# Fitting a helical minibinder to a Deinococcus cupin

A phenylalanine on a β-strand is the landmark of this site, an aromatic ring flanked by proline-containing loops. It belongs to a cupin type-1 domain-containing protein from Deinococcus, which a 66-residue minibinder contacts with two helices.

Target sequence: MTLLPQTPRQTTETPNGNSVTALATPSLGATDISVIRQRQRPGGFNPPHFHDREELTVLLEGRVNVSVNGEQTTLEAGDTLLIPASVLHSIENTGDTDAQWLIVSAAGIRFFSEAGDEMHPGWAK

Starting binder: MTKAEVEEELFELRIAHDYSRKRIAELKRLVKNVGSKVNKKMFKRMLRDAQATHRAIRKRYKEVAQ

Every structure and verdict here comes from computed predictions, not from measurement. Each variant mutates the best binder so far, the incumbent, and is compared with it. Mutations carry forward only when a variant takes over that role.

## 1. E12R+M46F

Binder E12, on helix 1, only grazes target M119, H120 and P121, while M46, on helix 2, rests against target T94. Here's the takeaway for E12R+M46F: predicted binding deteriorates sharply.

No reliable binding pose emerges. The charge reversal or the rigid ring could be responsible, but the pair doesn't separate them.

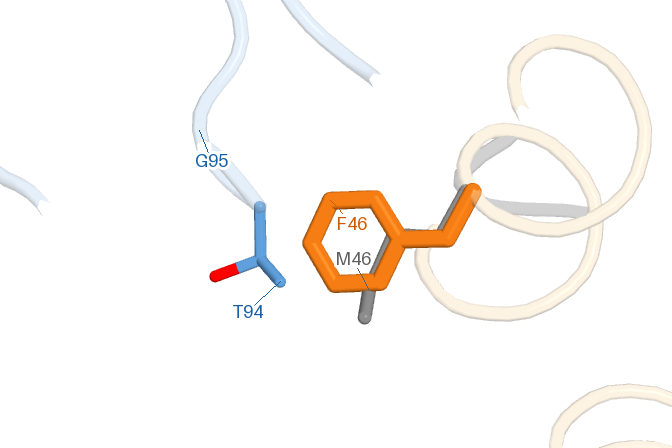
M46F overlaid on the earlier pose near target T94 and G95, with the old side chain gray, the new one orange and target residues blue. Only one of the repeated predictions is pictured each time, with dashes for its possible hydrogen bonds; the text follows the consensus of the predictions, so the two can differ.

## 2. S20P

Binder S20, in helix 1, lies against the landmark ring, target F45. With S20P on the binder, predicted affinity falls far below the incumbent's.

The complex can't be modelled with confidence. Proline lacks the backbone NH that helical hydrogen bonding needs, so it probably distorts the helix beside the ring.

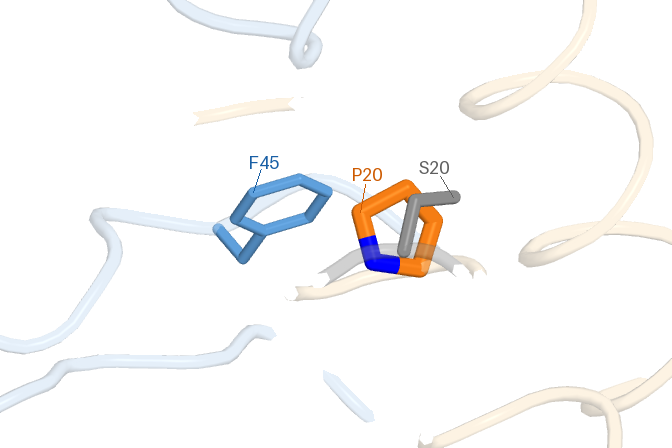
S20P overlaid on the earlier pose, beside target F45.

## 3. E8D+A16E

On helix 1, binder E8 touches target H120 and hydrogen-bonds to its backbone, while A16 contacts target F45. Think of E8D+A16E as a major downgrade to predicted binding.

The binder's placement becomes uncertain. Aspartate may be too short for the hydrogen bond, glutamate may bury a charge against the ring, or both.

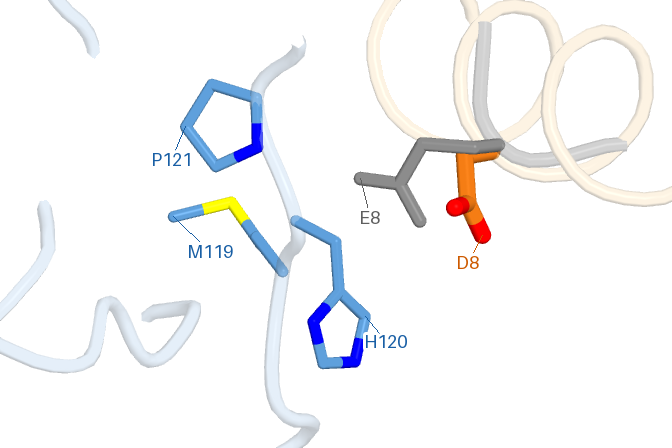
E8D overlaid on the earlier pose, with target M119, H120 and P121.

## 4. A16M

Binder A16 offers target F45 just a methyl group. A16M is predicted to make a far tighter binder, and it becomes the incumbent.

M16 reaches target N16 as well as F45, although binder F11 loses its contact with target M119. The long, flexible, nonpolar side chain plausibly fills space that alanine leaves empty.

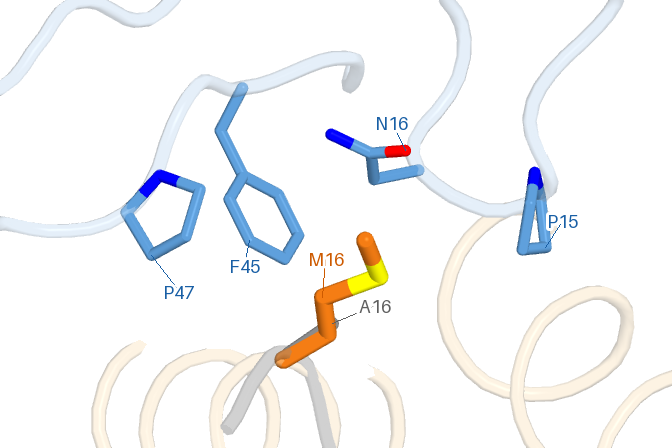
A16M among target P15, N16, F45 and P47.

## 5. E12Q

Binder E12, at the fringe of target M119, H120 and P121, becomes an uncharged amide of similar size. With E12Q installed, the binder is expected to prove far inferior.

There is no dependable pose to inspect, and glutamate's faint contacts don't explain so large a drop.

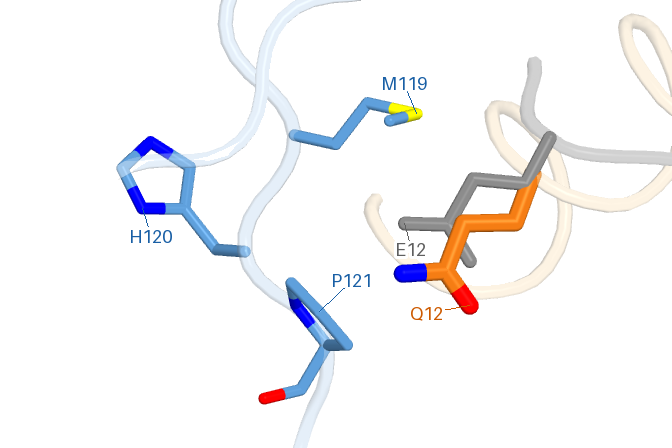
E12Q near target M119, H120 and P121.

## 6. E8Y+M16S

In the incumbent, binder E8 contacts target M119 and H120 and hydrogen-bonds to the latter's backbone. Binder M16 lies against target N16 and F45. Introduce E8Y+M16S and what you get is a decline in predicted binding.

Y8 keeps only nonpolar-style packing against target H120. S16 still touches target F45 and hydrogen-bonds to target N16, which binder I57 no longer contacts. The new bond seemingly can't offset the lost backbone bond, the lost bulk, or both.

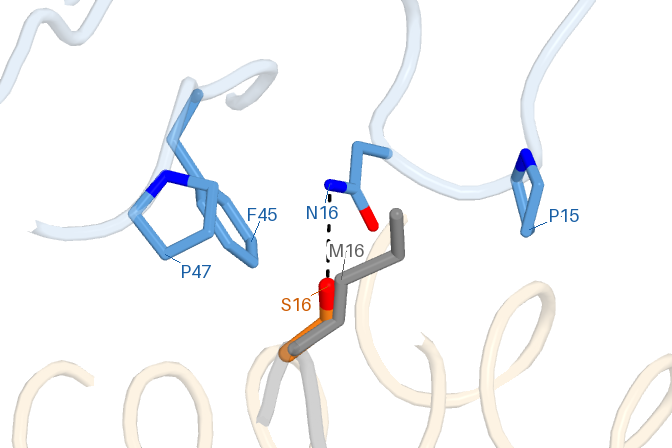
M16S among target P15, N16, F45 and P47.

## 7. M46Q

Binder M46 leans on T94, in a target loop. The takeaway for M46Q: predicted binding improves greatly. The incumbent now carries A16M+M46Q.

Q46 keeps the contact and adds a hydrogen bond to the backbone of target T94. Loops often leave backbone groups available, and glutamine likely suits this one by combining methionine's reach with a polar tip.

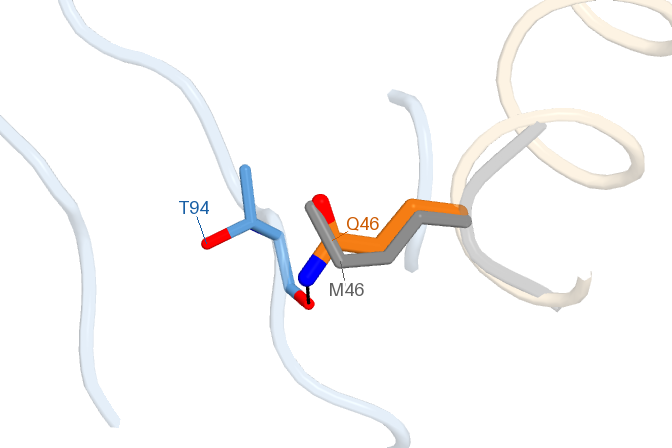
M46Q beside target T94.

## 8. Y19V

Binder Y19, on helix 1, spreads across target F45, P47 and P48. Put Y19V on the binder and computed affinity decreases steeply relative to the incumbent.

No convincing pose remains. Valine is probably too short to replace a broad ring lying against phenylalanine and prolines, and it is also a poor helix former.

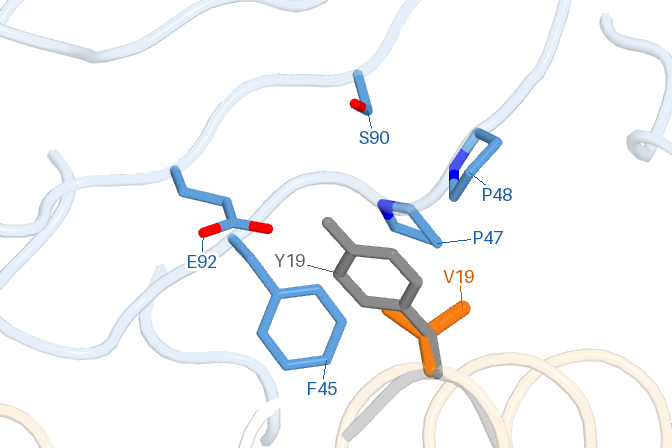
Y19V overlaid on the earlier pose, near target F45, P47, P48 and E92.

## 9. E12I

Binder E12, still just brushing target M119, H120 and P121, becomes a branched hydrophobic residue. Think of E12I as neutral for predicted binding, so the incumbent stays.

I12 settles against target M119. The nonpolar pairing is sensible, but apparently adds too little to matter.

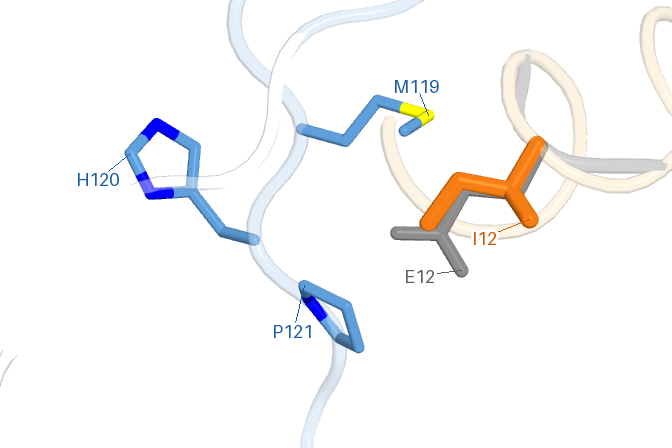
E12I near target M119, H120 and P121.

## 10. F11L

Binder F11, on helix 1, rests on target D117 and M119. F11L is predicted to leave the binder neither tighter nor looser.

L11 only skims target D117. Giving up the ring's contacts costs little, which suggests they contribute little to begin with.

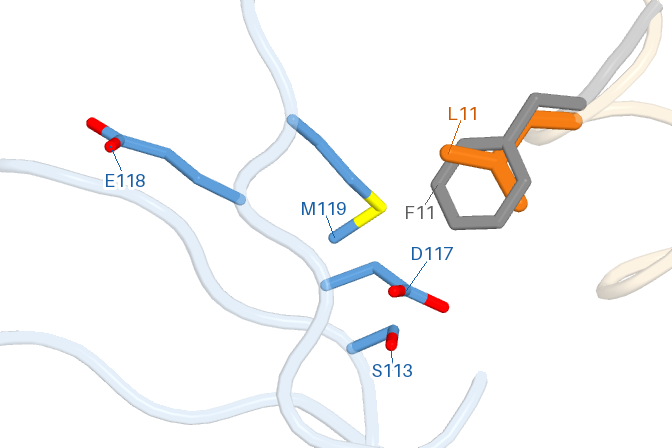
F11L with target S113, D117, E118 and M119.

## 11. E12L+A50M

Binder E12 has only glancing contact with target M119, H120 and P121, and A50, on helix 2, hardly reaches target G43. With E12L+A50M installed, the binder is expected to prove superior. Both join A16M+M46Q in the incumbent.

L12 contacts target M119, and M50 extends to target F45 and E92, while binder A56 eases away from target P15. Added nonpolar packing is the likely reason. The neutral E12I result hints that M50 matters more, but this variant doesn't isolate it.

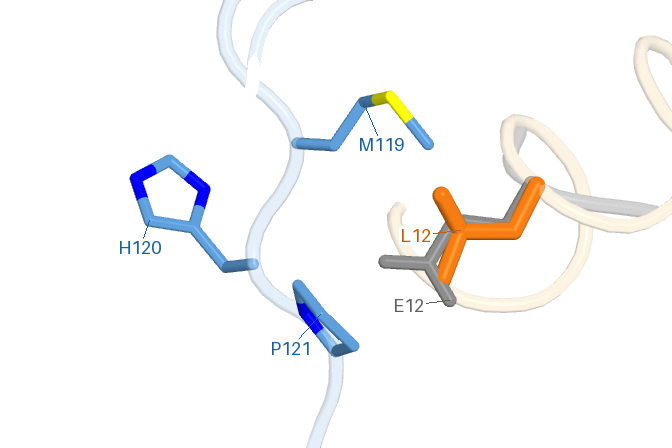
E12L near target M119, H120 and P121.

## 12. L13K+Y19R

Binder L13, on helix 1, now just grazes target P15. Binder Y19 covers target F45, P47 and P48 and also hydrogen-bonds to target E92. Introduce L13K+Y19R and you get a steep decline in modelled binding.

The binder finds no trustworthy placement. Losing the aromatic ring would fit with Y19V, though the lysine may share the blame.

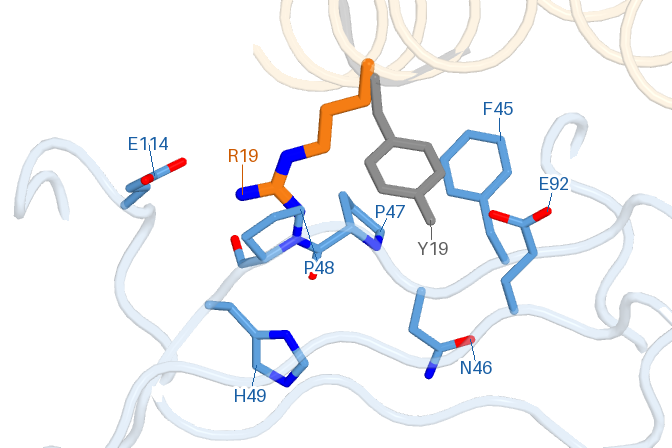
Y19R overlaid on the earlier pose, near target F45, P47, P48 and E92.

## 13. L12I

Binder L12 sits against target M119. Here's the takeaway for L12I: predicted binding holds steady.

I12 makes the same contact, so this spot seems indifferent to where the side chain branches.

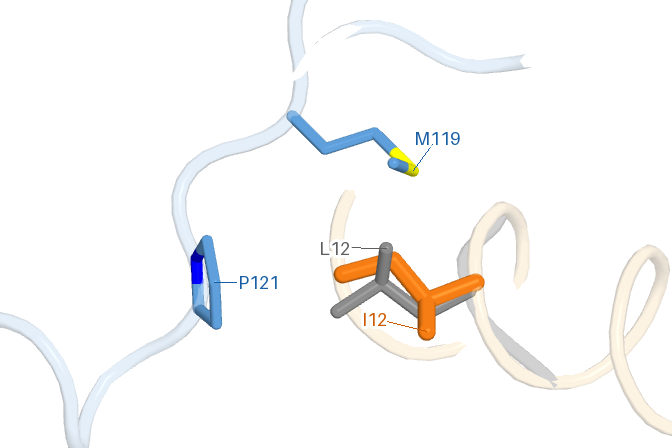
L12I beside target M119 and P121.

## 14. Y19F+A56L

Binder Y19 meets target F45, P47 and P48 and hydrogen-bonds to target E92, while A56, on helix 2, scarcely touches target P15. With Y19F+A56L on the binder, predicted affinity roughly matches the incumbent's.

F19 retains target F45 and P48 but loses the P47 contact and the hydrogen bond. L56 merely brushes target P15 and R41. Unless the mutations offset each other, the ring matters more than its hydroxyl.

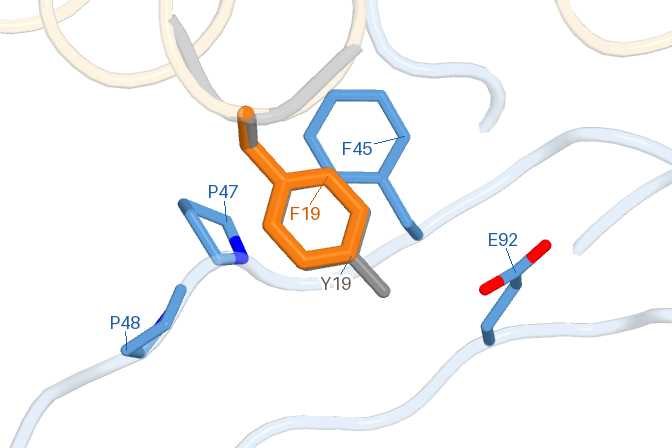
Y19F with target F45, P47, P48 and E92.

## 15. F11Y

Binder F11, lying on target D117 and M119, gains a hydroxyl. Think of F11Y as a neutral mutation for computed binding.

Y11 touches and hydrogen-bonds to target S113 and D117 but leaves M119, and binder E8 gains a hydrogen bond to target H120. These bonds may simply replace ones to water, for little net benefit.

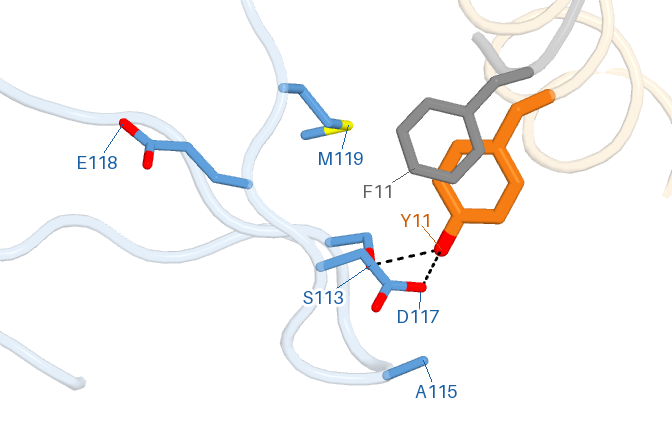
F11Y near target S113, D117 and M119.

## 16. D49N

Binder D49, on helix 2, contacts target P42. D49N is expected to make the binder neither tighter nor looser than the incumbent.

N49 touches the same proline, suggesting that the negative charge is dispensable.

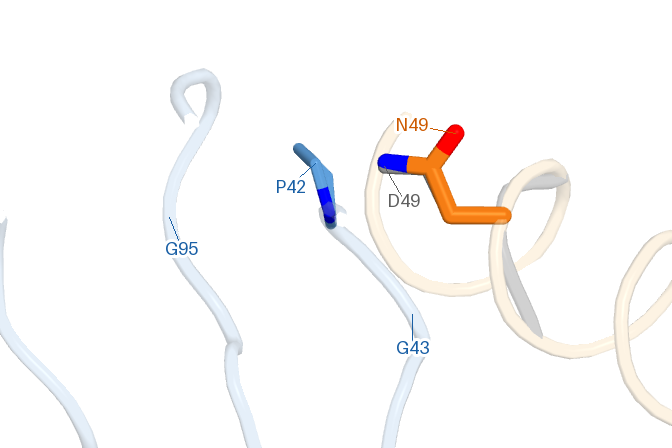
D49N with target P42, G43 and G95.

## 17. D49V

Binder D49, against target P42, turns nonpolar this time. With D49V installed, the binder is predicted to prove about equivalent.

V49 contacts target P42 and G43, and binder M50 also picks up target G43. With acid, amide and hydrocarbon faring alike, the position looks permissive.

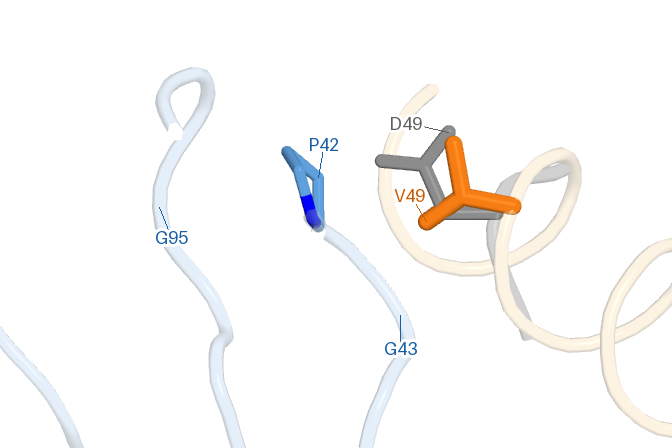
D49V with target P42, G43 and G95.

## 18. L12Q

Binder L12, resting on target M119, becomes polar. Introduce L12Q and what you get is no real shift in predicted binding.

Q12 only skims target M119, H120 and P121, so leucine's packing appears dispensable. Yet glutamine here fares very badly in variant 5. The backgrounds differ by M46Q+A50M, which may secure the interface enough to tolerate it, but the local contacts don't explain the difference.

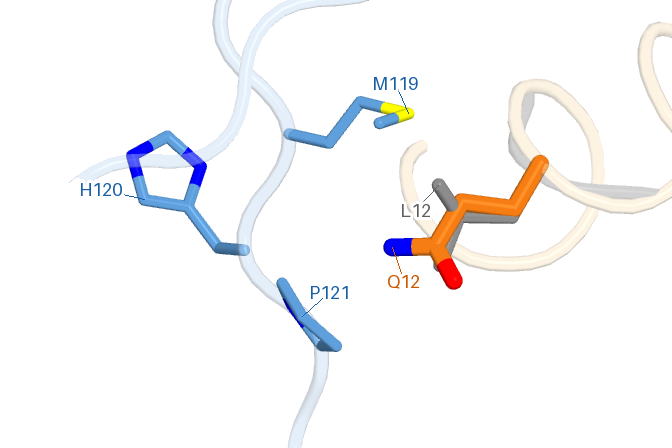
L12Q near target M119, H120 and P121.

## 19. K37G+A52K

Binder K37 and A52, both on helix 2, have no persistent contact with the target. The takeaway for K37G+A52K: modelled binding holds steady.

Neither new residue engages the target, which probably explains the result, although binder A56 regains its contact with target P15.

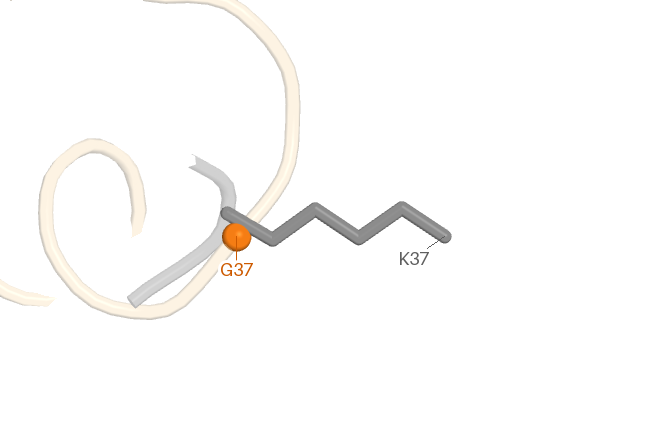
K37G, with no target residue close enough to draw.

## What this target wants from a binder

The best design overall is variant 11, which carries E12L+A16M+M46Q+A50M. Its interface is confidently modelled, and it is predicted to bind far better than the start.

Final binder: MTKAEVEEELFLLRIMHDYSRKRIAELKRLVKNVGSKVNKKMFKRQLRDMQATHRAIRKRYKEVAQ

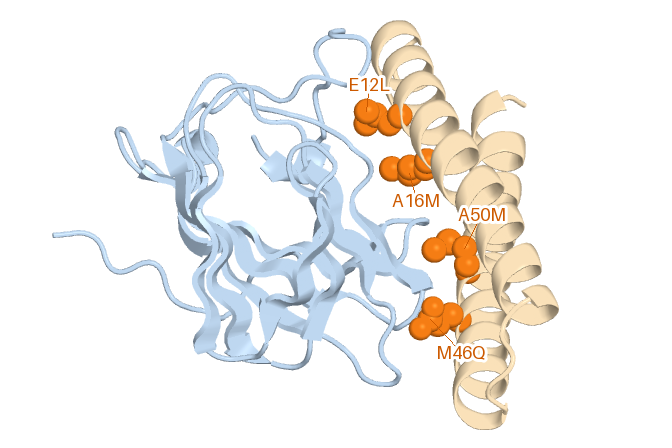
The final complex, with the target pale blue, the binder pale orange and the side chains changed from the start as orange spheres.

The predictions favor surrounding target F45 from both helices. That means methionine at binder position 16, probably another at 50, and an aromatic ring at 19 that also reaches the neighboring target prolines. Binder S20, T53 and I57 complete the enclosure.

Around that core, they favor polar side chains that reach the target's loop backbones, most clearly glutamine at binder position 46 for target T94. Binder E8 bonds to the backbone of target H120, binder R45 to that of target T94 and G95, and binder T53 to that of target G43. Binder R23 forms a salt bridge with target E92. None of these other polar contacts is tested in isolation.

Binder positions 11 and 49 tolerate the substitutions tried, and extra contacts there bring no predicted gain. Position 12 accepts leucine, isoleucine or glutamine in the final background, though a hydrophobic residue looks safer given variant 5.

The predictions argue against proline at binder position 20 and against giving up the ring at 19. On the weaker evidence of paired mutations, they also disfavor a charged or small polar residue at 16, replacing E8, and combining arginine at 12 with phenylalanine at 46.